Student: The target is the ribosomal processing cysteine protease Prp from Bacillus: MIKVSIYKDSDERITSFLVQGHAQFAEPGQDIVCAGVSAVSIGSINAVEELLGIELPVEQRGGGGYLRCTVPNLEDKAMDEKLQLLIRSMISSLESIEREYHSYIKITYHM

The starting nanobody, numbered sequentially along its chain, is: QVQLVESGGGLVQPGRSLRLSCAASGYTLKYYLMAWYRQAPGKQRELVASIKYRGRTEYADSVKGRFTISRDNGKNTVYLQMNSLKPEDTAVYYCNVVRLGYWGQGTQVTVSS

Tutor: All structures and changes in binding discussed here are predictions, not measurements.

Student: What does Thr28→Ile + Lys52→Tyr do to the nanobody?

Tutor: It scores far below the starting sequence, with no reliable pose. Thr28 in CDR1 had a backbone hydrogen bond to the target's Glu75, and Lys52 in CDR2 lay against target Glu49 and Glu55, forming a salt bridge with Glu49. Losing that charge pair may hurt, but the two changes cannot be separated.

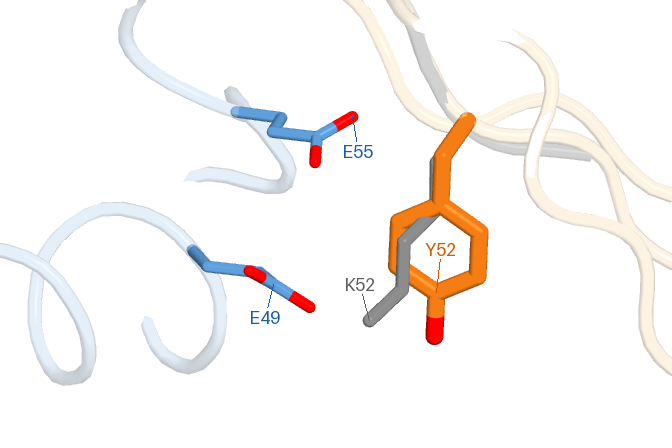
Lys52→Tyr beside Glu49 and Glu55, with the old side chain gray, the new one orange and target residues blue. In every panel, a dashed line is a polar contact in that particular model; the text follows the consensus of the predictions, so the two can differ.

Student: And Thr28→Ser + Leu33→Ile?

Tutor: This variant is predicted to bind better and becomes the parent sequence. Ser28 keeps the bond to Glu75. Ile33, in CDR1, keeps leucine's backbone pairing with target Gly53 and also reaches Glu49, which Lys52 stops packing against. Branching nearer the backbone may fit better, though either change could be responsible.

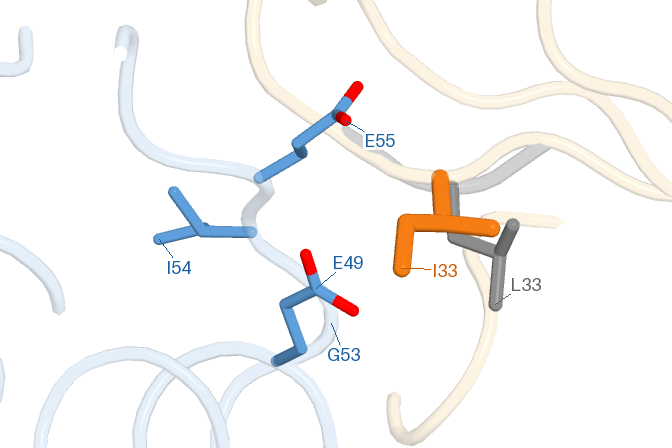
Leu33→Ile near target Glu49 and Gly53.

Student: What about Ile33→His?

Tutor: It is far inferior by the score. Isoleucine rested on the target's Glu49 and Gly53, whereas histidine yields no dependable complex. A polar ring may fit poorly where the two backbones meet.

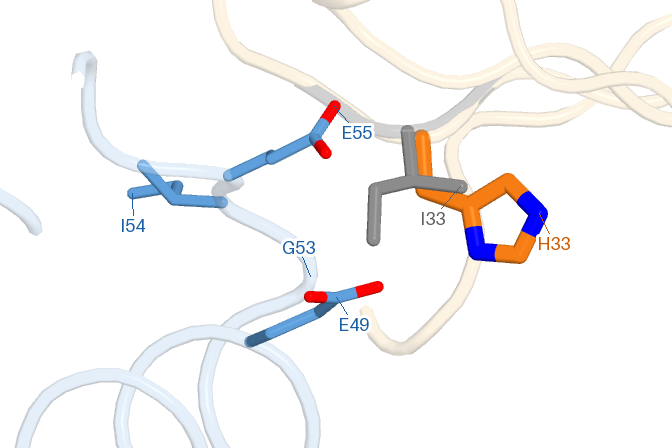
Ile33→His near target Glu49 and Gly53.

Student: How does Tyr32→Gln + Arg99→Asn fare?

Tutor: The pair is expected to hurt badly, and its placement is uncertain. Tyr32 in CDR1 covered the target's hydrophobic Ile54 and Met79. Arg99 in CDR3 lay along target Glu50 through Gly53, hydrogen bonding to the Glu50 backbone. Shorter amides may replace neither, but the blame cannot be divided.

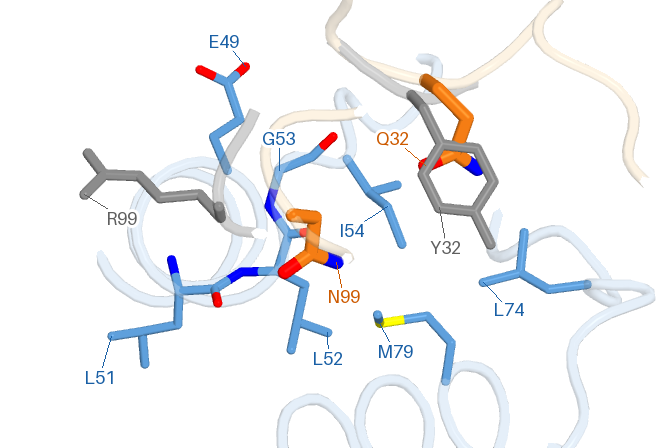
Tyr32→Gln + Arg99→Asn overlaid on the parent's pose, near target Leu52, Gly53, Ile54 and Met79.

Student: What happens with Tyr53→Pro + Val98→Ile?

Tutor: The score is about level, so the parent sequence stays. In CDR2, Pro53 still touches target Glu55 but loses tyrosine's backbone hydrogen bond to it and the contact with target Pro57. Position 98 in CDR3 only grazes the target either way. The contacts don't explain why those losses are tolerated.

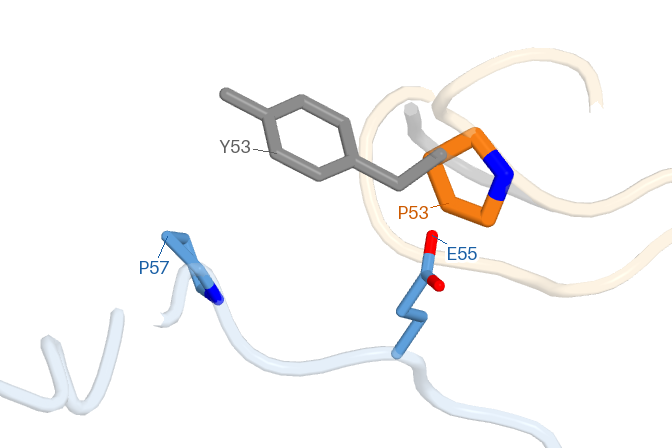
Tyr53→Pro beside target Glu55 and Pro57.

Student: And Arg54→Ser?

Tutor: It scores above the parent sequence and replaces it. This CDR2 residue gives up arginine's packing on target Glu55 and its hydrogen bond to the target's Val58 backbone. It keeps its backbone bond to Glu55 and adds a second hydrogen bond there, while Lys52 settles against Glu49 again. A small hydroxyl seems well suited to this glutamate.

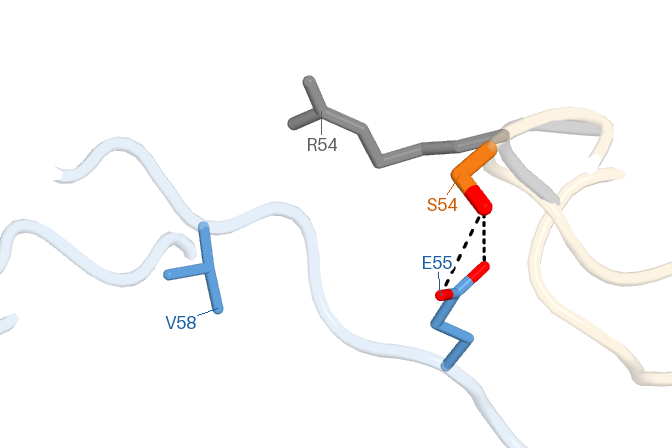
Arg54→Ser beside target Glu55 and Val58.

Student: What does Arg99→Ala do?

Tutor: Predicted binding is much worse, with no trustworthy pose. A methyl group cannot reproduce arginine's hydrogen bond to the target's Glu50 backbone or its reach across Leu52 and Gly53, which suggests that this side chain is an anchor.

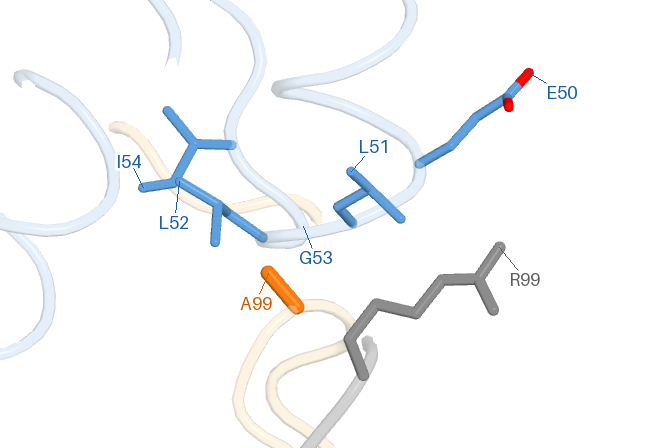
Arg99→Ala overlaid on the parent's pose, near target Glu50, Leu52 and Gly53.

Student: How about Tyr32→Ile?

Tutor: That scores far lower. Tyrosine sat against target Ile54 and Met79, but isoleucine only brushes Gly53 and Ile54. The binder's Ile33 picks up target Ile54, while its Tyr53 and Arg99 each lose some packing. Being hydrophobic is apparently not enough without the ring's reach.

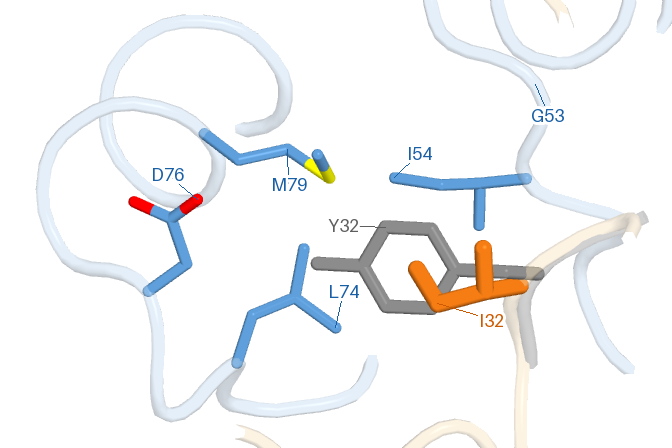
Tyr32→Ile near target Gly53, Ile54 and Met79.

Student: And Ser54→Gly?

Tutor: Glycine is inferior by the score. The backbone bond to target Glu55 survives, but the second hydrogen bond goes with the hydroxyl, which probably accounts for the drop.

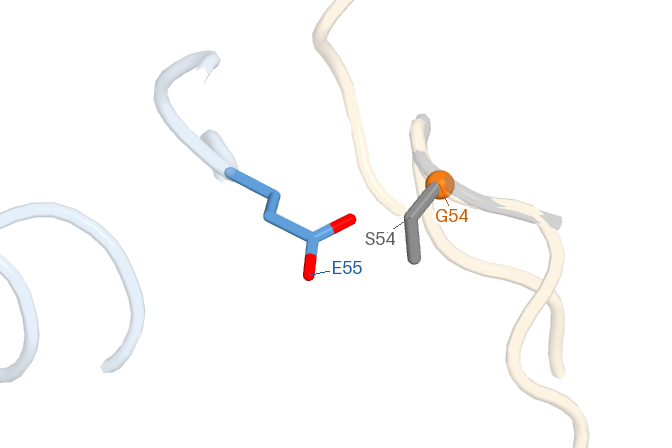
Ser54→Gly beside target Glu55.

Student: What about Ser54→Asn?

Tutor: It is predicted to bind much worse. Asparagine makes both hydrogen bonds to target Glu55 and packs against it too, while Arg99 loses contact with target Leu52. The larger group may shift the binder, but the contacts hardly explain so large a fall.

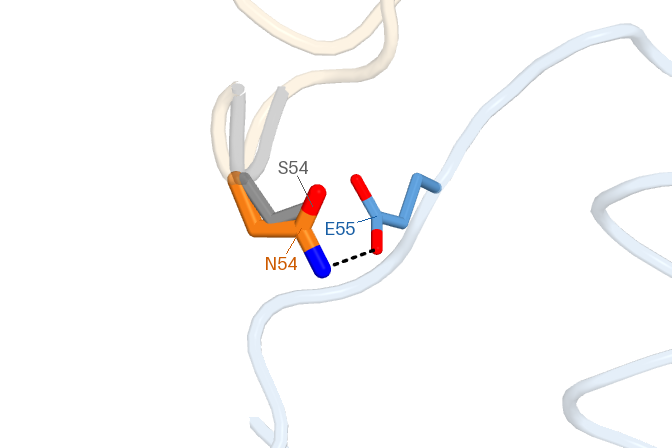
Ser54→Asn beside target Glu55.

Student: How does Ile33→Tyr compare?

Tutor: It falls far below the parent sequence. The backbone pairing and packing with target Gly53 remain, but the Glu49 contact goes. As with histidine, a ring seems to be a poor shape for this spot.

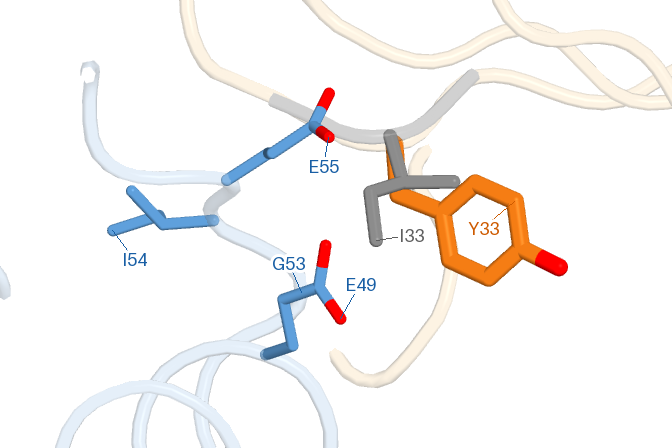
Ile33→Tyr near target Glu49 and Gly53.

Student: And Tyr53→Lys?

Tutor: This is expected to hurt considerably. Lysine holds the backbone bond to target Glu55 but no longer lies against Glu55 or Pro57, and the binder's Tyr27 loses a hydrogen bond to target Asp76. Packing on Glu55, which the proline variant retained, may matter more here than positive charge.

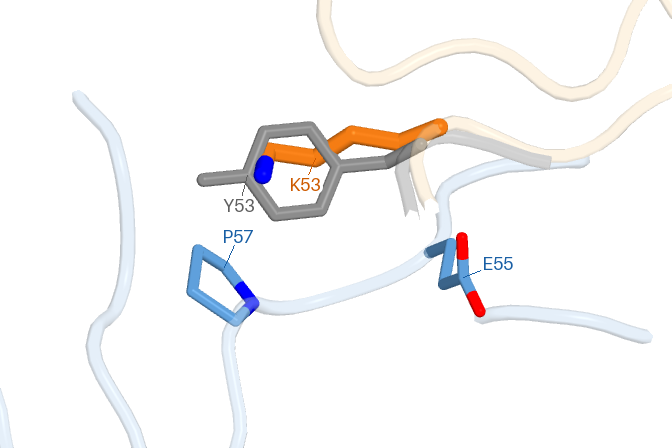
Tyr53→Lys beside target Glu55 and Pro57.

Student: What does Ile33→Lys give?

Tutor: It scores below the parent sequence. Only the backbone pairing with target Gly53 remains, and no salt bridge forms with nearby Glu49. The flexible, charged chain seems to give up isoleucine's packing for nothing.

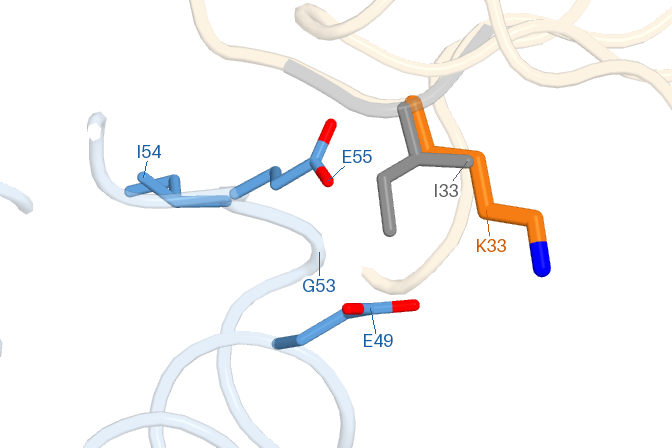
Ile33→Lys near target Glu49 and Gly53.

Student: How about Ser54→Asp?

Tutor: Predicted binding is worse. Aspartate keeps the backbone bond and touches target Glu55, but it trades serine's second hydrogen bond for a negative charge close to that glutamate, so repulsion is a likely contributor.

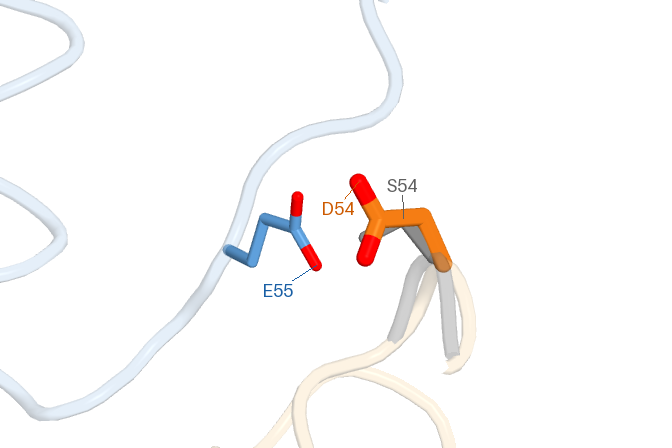
Ser54→Asp beside target Glu55.

Student: And Leu100→Ala?

Tutor: Alanine is superior by the score and is carried forward. In the parent sequence this CDR3 leucine has no consistent contact with the target, and alanine just brushes its Met79. Tyr27 loses its hydrogen bond to target Asp76, and Arg99 its packing on Glu50. The contacts don't explain the gain, though shedding unused bulk might help.

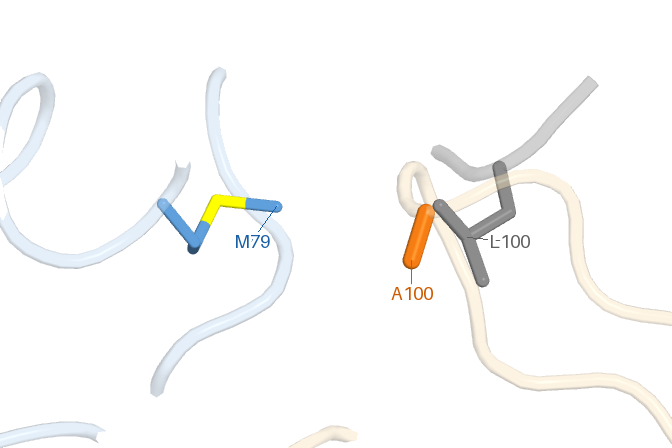
Leu100→Ala near target Met79.

Student: What about Ala100→Glu?

Tutor: That change is expected to hurt. Glutamate makes no lasting contact where alanine grazed target Met79, and the binder's Tyr32 loses Met79 as well. A charge probably sits poorly beside this hydrophobic patch.

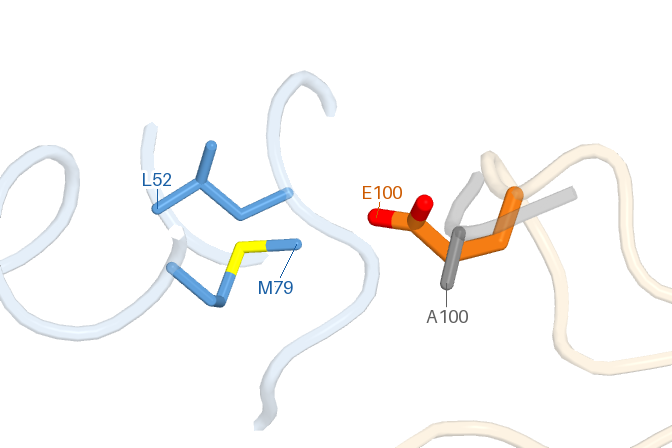
Ala100→Glu near target Leu52 and Met79.

Student: How does Arg99→Trp do?

Tutor: It scores far below the parent sequence and has no convincing pose. Arginine bonded to the target's Glu50 backbone and stretched along Leu51, Leu52 and Gly53. Since both alanine and tryptophan do poorly, the site seems to need length and hydrogen-bond donors, not simply bulk.

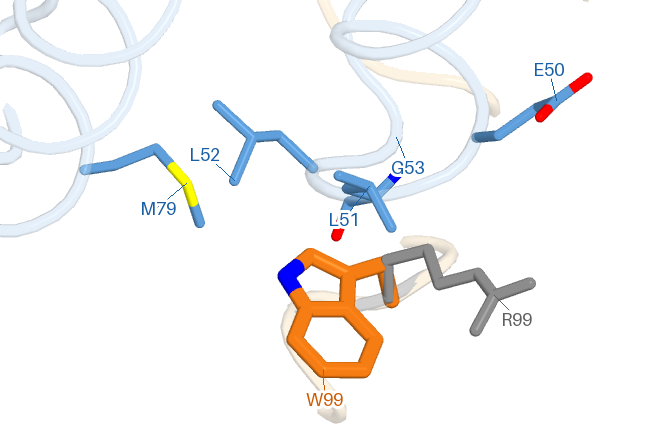
Arg99→Trp overlaid on the parent's pose, near target Glu50, Leu51, Leu52 and Gly53.

Student: And Ser28→Thr?

Tutor: The score is essentially unchanged, so serine stays. Both make the same backbone hydrogen bond to target Glu75. This reversal suggests that Ile33 supplied the gain when the two changes came together.

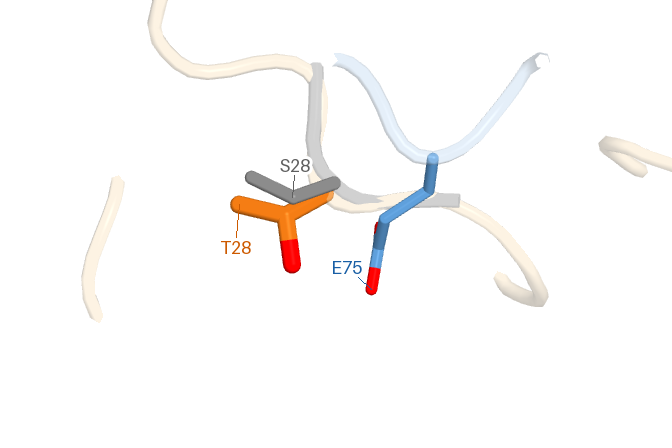
Ser28→Thr beside target Glu75.

Student: What does Tyr32→Glu do?

Tutor: It is predicted to bind far worse, and no pose can be trusted. The ring that covered target Ile54 and Met79 becomes a carboxylate, which likely suits neither those hydrophobic residues nor the target's nearby Asp76.

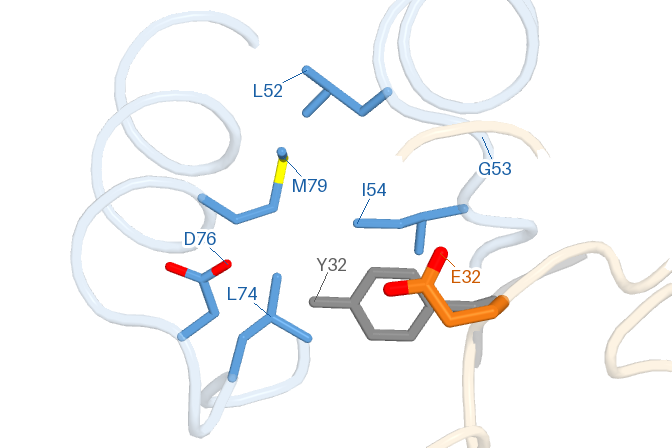
Tyr32→Glu near target Ile54, Asp76 and Met79.

Student: Which design is best overall?

Tutor: The one carrying Thr28→Ser + Leu33→Ile + Arg54→Ser + Leu100→Ala, which scores far above the start and has a confidently predicted interface: QVQLVESGGGLVQPGRSLRLSCAASGYSLKYYIMAWYRQAPGKQRELVASIKYSGRTEYADSVKGRFTISRDNGKNTVYLQMNSLKPEDTAVYYCNVVRAGYWGQGTQVTVSS

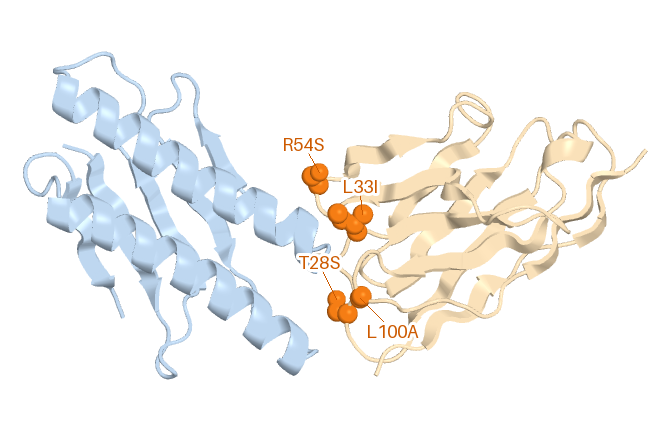
The final complex, with the target pale blue, the binder pale orange and the changed side chains as orange spheres.

Student: So what does this target want from a binder?

Tutor: The predictions favor backbone pairing with the target's loop, binder Ile33 to Gly53 and Tyr31 to Glu55, surrounded by well-fitted side chains. They favor tyrosine at 32 over target Ile54 and Met79, a compact branched hydrophobe at 33, a small hydroxyl at 54 for Glu55, and arginine at 99 for the Glu50 backbone. Binder position 53 seems to need packing on Glu55, position 100 does best with alanine, and 28 accepts serine or threonine. Tyr27 against target Glu75 and Asp76, and Lys52 paired with Glu49, persist in the model, though neither is changed alone.

The predictions disfavor rings or lysine at binder position 33, lysine at 53, glycine or asparagine at 54, acidic residues at 32, 54 or 100, and every replacement tried for Tyr32 or Arg99. Although the site is acidic, positive charge appears useful only where it reaches a partner.